# Side-chain recognition between a minibinder and RecO

The target is the DNA repair protein RecO from Gammaproteobacteria: MLAELESKQAFILHTRAFKENQLIIEFLVEGEGRLSIIASKGGKKNSARTALLQPFRPLIIKYKVGRGLHSLKSVELNPESADIRLKSKSLFCGFYLNEVLCRLCKSDAQYDELFPLYDYAISHLQHSSEREIDTQSGMYLEAILRQFEYRLLVMLGYGISFDYDLHSEADIKADKYYELLAGSGFVFSNTPQRAIIGSDLMGIDSFLNTDLEIEKLSAHKLKLAKLILRACLHRHLGDKPLKSRELFRK

The starting design is a 69-residue minibinder: SEAEEIIRELKKADPNDPDVIFFGLEIFIFFEFDTPEEKALSREIPELFRRLLRQFEERDKEFFEPFRD

The site on RecO is largely helical. The binder's second helix lies against target Leu91, Phe92 and Phe95 and reaches a strand bearing His14 and Thr15. Its third helix meets target Lys89, Phe92, Leu247 and Phe248, and its tail loop extends toward Lys226 and Arg230. All structures and changes in binding described here are computational predictions, not experimental observations.

## The second helix and its neighbours

Trial 1 changes binder Glu26 to Phe. The glutamate, in the second helix, rests against target His14 and Phe95 and hydrogen-bonds to Thr15, including its backbone. Predicted affinity is far lower, and no reliable binding arrangement emerges. Phenylalanine cannot form those hydrogen bonds, which probably help fix the helix against the strand.

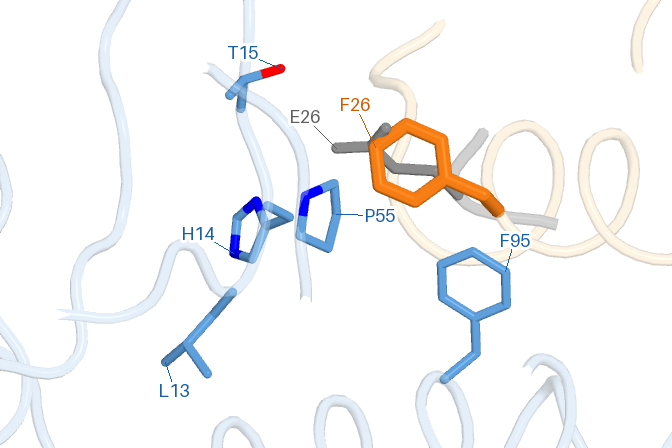
Glu26 to Phe near target His14, Thr15 and Phe95, with the old side chain gray, the new one orange and target residues blue. These views use one predicted model apiece and draw its polar contacts as dashes; a bond that most other predictions lack is treated as absent in the text.

Trial 2 changes Phe30 to Asp, a turn further along, where the ring touches target His14, Asn98, Glu99 and Cys102. Predicted affinity falls sharply, and the binder cannot be placed with confidence. Aspartate likely leaves the ring's space unfilled while bringing negative charge close to Glu99.

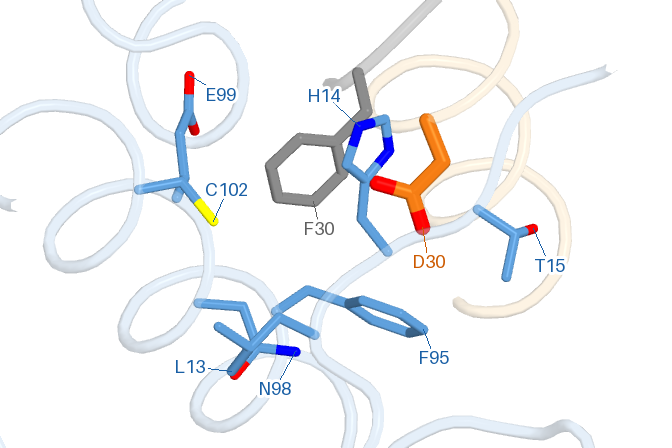
Phe30 to Asp beside target His14, Asn98, Glu99 and Cys102.

Trial 3 changes Phe33 to Trp at a loop position that only grazes target Lys243. Predicted affinity is essentially unchanged, so the starting design stays. Tryptophan makes equally little contact, suggesting that extra ring surface has little use here.

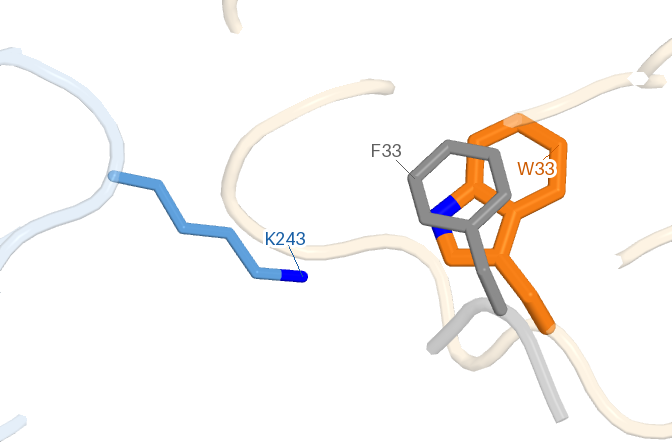
Phe33 to Trp near target Lys243.

Trial 4 combines Phe28 to Tyr in the second helix with Glu65 to Arg in the tail. The phenylalanine lies against target Lys243 and Leu247, while the glutamate's backbone hydrogen-bonds to Lys226. The pair gives higher predicted affinity and becomes the best design so far. Those contacts persist, and Arg65 adds a salt bridge to target Glu142. Reversing the charge near this acidic residue may help, but its effect cannot be separated from the tyrosine's.

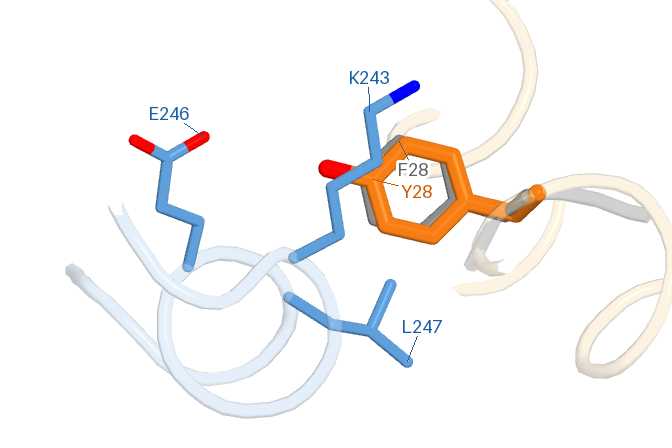
Phe28 to Tyr beside target Lys243, Glu246 and Leu247.

Trial 5 changes Phe22 to Arg in the second helix, replacing a ring that contacts target Gln54, Pro55, Phe56, Leu91 and Phe95. Predicted affinity is higher, and the substitution is kept. Arginine still lies along Leu91 and Phe95 and now hydrogen-bonds to Gln54. Its hydrocarbon stem and polar tip seem suited to this border between nonpolar and polar surface.

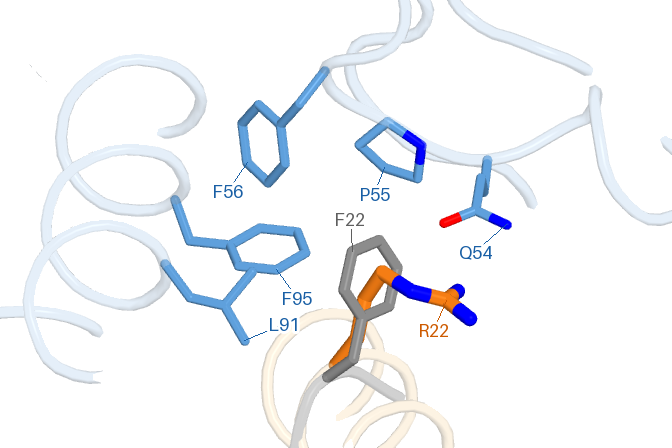
Phe22 to Arg among target Gln54, Pro55, Leu91 and Phe95.

## The third helix and the tail

Trial 6 changes Phe49 to Leu and Phe56 to Ile in the third helix, and Phe67 to Leu in the tail. On the target, the first ring touches Leu247, the second Ser88, Lys89 and Phe92, and the third Cys93, Tyr96, Leu145 and Phe248. Predicted affinity rises, and all three substitutions carry forward. The smaller residues preserve most of this packing, the backbone hydrogen bond at position 67 moves from target Arg245 to Arg230, and binder Arg50 gains one to the backbone of target Glu246. Less bulk may let the surfaces settle together, though no single substitution can be credited.

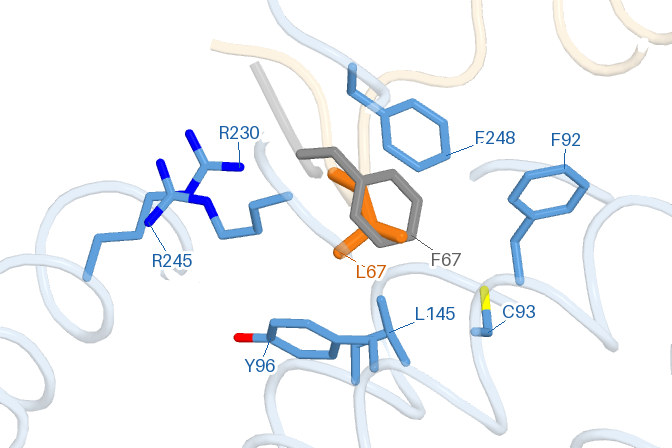
Phe67 to Leu among target Cys93, Tyr96, Leu145, Arg230 and Phe248.

Trial 7 changes Leu67 to Tyr, where leucine nestles against target Tyr96, Leu145 and Phe248. Predicted affinity is about the same, and leucine stays. The binder shifts, leaving tyrosine only brushing target Glu132 and Ile133, while binder Glu57 replaces Asp60 in a salt bridge to target Lys89. The rearrangement may offset the lost packing.

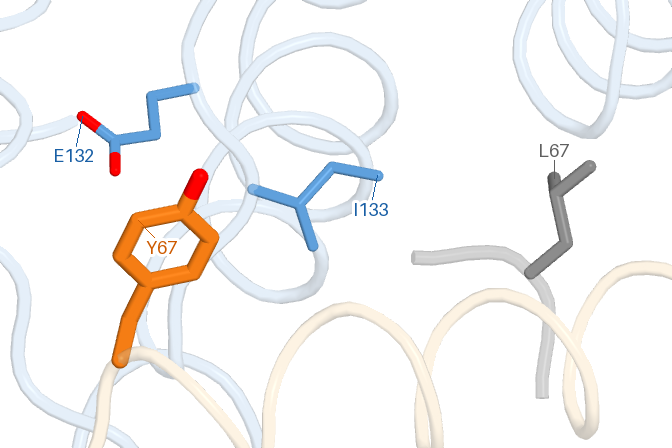
Leu67 to Tyr near target Glu132 and Ile133, with the old binder laid onto the new pose.

## The hydrophobic face shared by the helices

Trial 8 pairs Arg22 to Gly with Leu53 to Tyr. The arginine contacts target Gln54, Leu91 and Phe95, and the leucine, in the third helix, meets Phe92 and Phe248. Predicted affinity holds level, and neither substitution is retained. Glycine gives up nearly all contact, whereas tyrosine keeps the leucine's partners and hydrogen-bonds to the backbone of target Leu247. A loss and a gain may cancel, or both may be small.

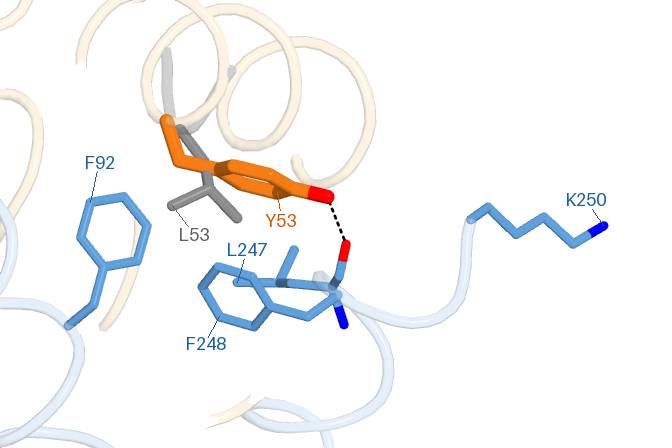
Leu53 to Tyr beside target Phe92, Leu247 and Phe248.

Trial 9 changes Arg22 to Ile, Tyr28 to Lys and Phe64 to Ile. The arginine hydrogen-bonds to target Gln54, the tyrosine leans on Lys243 and Leu247, and the tail phenylalanine touches Lys89, Cys93, Leu141 and Phe248. Predicted affinity is far lower than for the best design so far, with no dependable model of the complex. Losing both rings and placing a lysine near target Lys243 are plausible causes, but the trial isolates neither.

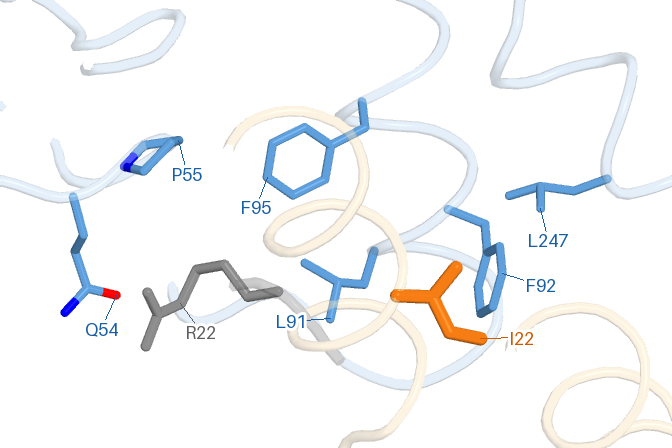
Arg22 to Ile near target Gln54, Leu91 and Phe95, with the variant laid onto the earlier design's pose.

Trial 10 changes Pro46 to Ala in the third helix, at a position scarcely in contact with target Leu247. The result is higher predicted affinity, and alanine joins the best design so far. Its contact is just as marginal, so the interface does not explain the gain. Alanine may stabilize the helix by supplying the backbone amide hydrogen that proline lacks.

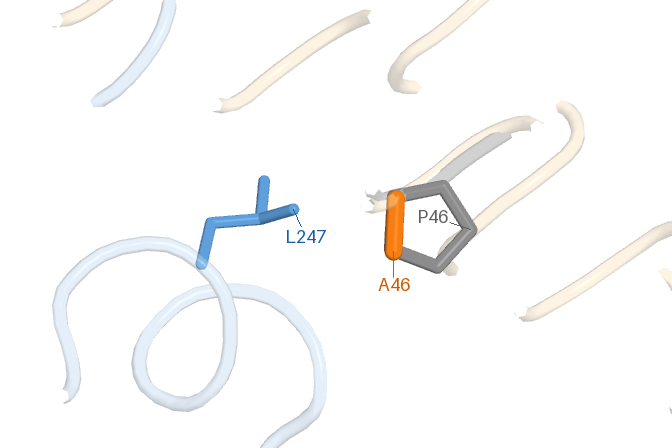
Pro46 to Ala near target Leu247.

Trial 11 changes Leu53 to Ala, shortening the side chain that meets target Phe92 and Phe248. Predicted affinity hardly moves, and leucine remains. Alanine still reaches both rings, and binder Leu67 picks up contact with Phe92. Bulk at position 53 appears dispensable.

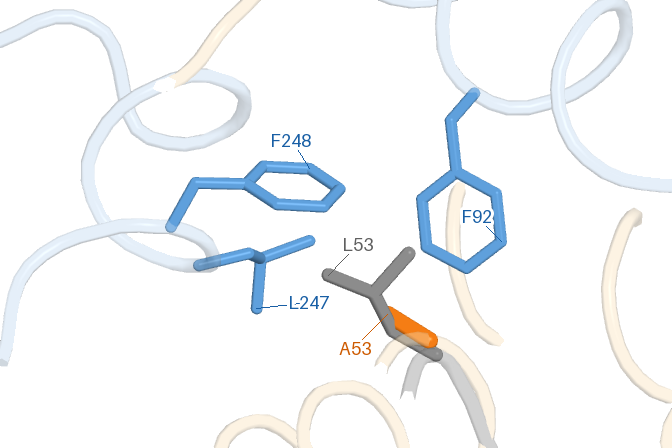
Leu53 to Ala beside target Phe92, Leu247 and Phe248.

## Around target Lys89 and along the tail

Trial 12 combines Asp60 to Met in the third helix with Arg68 to Val in the tail. The aspartate forms a salt bridge with target Lys89. The arginine hydrogen-bonds to the backbone of target Phe248 and, through its own backbone, to Lys226 and Arg230. Predicted affinity is lower, and the pair is set aside. The binder moves, with methionine against target Lys89, Phe92, Cys93 and Phe248 and valine finding no lasting partner. The added packing apparently fails to repay the lost polar interactions, although either substitution could be responsible.

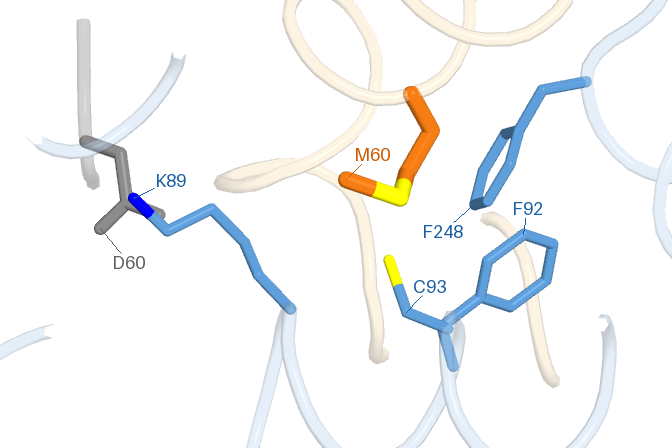
Asp60 to Met near target Lys89, Phe92, Cys93 and Phe248, with the old binder laid onto the new pose.

Trial 13 changes Phe63 to Gly, removing a tail side chain that has no consistent target contact in the best design so far. Predicted affinity is much the same, and the substitution is not kept. The binder repositions: Asp60 and Glu62 lose their salt bridges to target Lys89, while Tyr28 and Ser42 gain hydrogen bonds to target Lys243. These polar contacts may compensate for one another.

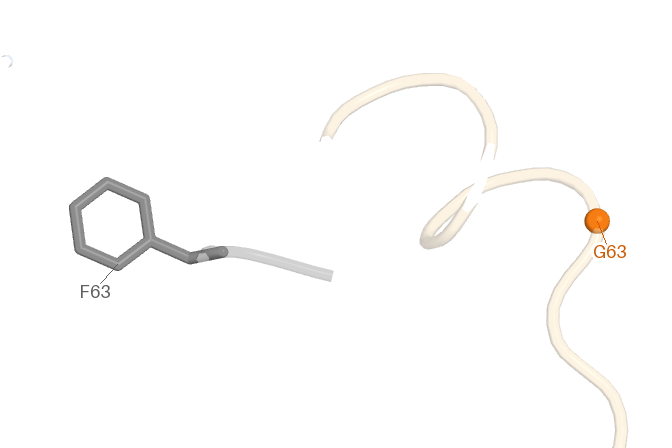
Phe63 to Gly, with the old binder laid onto the new pose and no target residue close enough to draw.

## Helix contacts around target Phe95

Trial 14 changes Ile29 to Trp, Arg50 to Glu and Glu62 to Gln. The isoleucine, in the second helix, sits among target Phe95, Glu99, Lys243 and Ser244. The arginine, in the third, bonds to the backbone of target Glu246, and the tail glutamate engages Lys89, Ser137 and Gly138. Predicted affinity drops steeply, and the binder's placement becomes uncertain. Crowding by tryptophan, repulsion near Glu246 and loss of a salt bridge to Lys89 could each contribute.

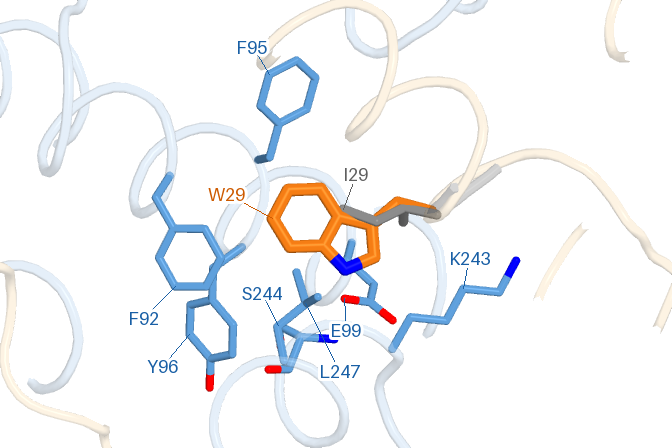
Ile29 to Trp among target Phe95, Glu99, Lys243 and Ser244.

Trial 15 changes Arg22 to Leu, Leu25 to Phe and Leu49 to Trp. The arginine bonds to target Gln54, Leu25 in the second helix covers target Leu91, Phe92 and Phe95, and Leu49 meets target Leu247. This variant has far lower predicted affinity. Leu22 loses the Gln54 bond, Phe25 trades Leu91 for target Ser244 and Leu247, and Trp49 extends to Phe92. Binder Glu26 also loses a hydrogen bond to target Thr15, suggesting that the substitutions together disturb the seating of the second helix.

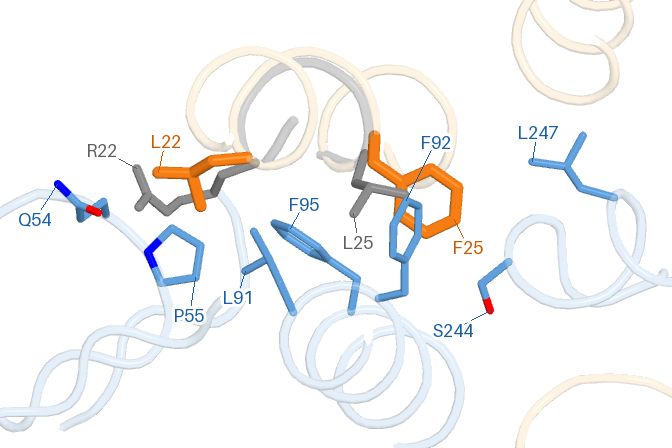
Arg22 to Leu and Leu25 to Phe among target Gln54, Leu91, Phe92, Phe95 and Leu247.

## The interface as a whole

The best design overall is that of trial 10, with far higher predicted affinity than the start. It carries Phe22 to Arg, Phe28 to Tyr, Pro46 to Ala, Phe49 to Leu, Phe56 to Ile, Glu65 to Arg and Phe67 to Leu.

Its sequence is: SEAEEIIRELKKADPNDPDVIRFGLEIYIFFEFDTPEEKALSREIAELLRRLLRQIEERDKEFFRPLRD

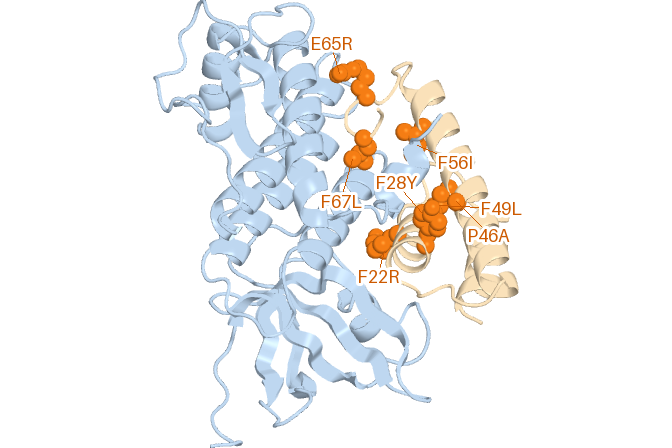
The final complex, with RecO pale blue, the binder pale orange and side chains that differ from the start as orange spheres.

The predictions favor a second helix that combines hydrogen bonding with close nonpolar packing. The clearest evidence supports binder Glu26 facing target Thr15 and binder Phe30 against target His14 and Glu99. Arginine is preferred to phenylalanine at position 22. Leu25, Tyr28 and Ile29 complete this face, though they are tested only in combinations.

In the third helix, the predictions favor alanine over proline at 46 and, as a group with tail Leu67, aliphatic residues at 49 and 56. They also favor keeping the polar pair Asp60 and Arg68. Arg65 belongs to a favorable pair of substitutions, but its salt bridge is absent from the final model. Positions 33, 53 and 63 tolerate the replacements tried.

The changes to avoid are those associated with the largest predicted losses: a nonpolar ring at 26, an acid at 30, and combinations that strip the rings from 28 and 64 or put large aromatic side chains at 25, 29 or 49.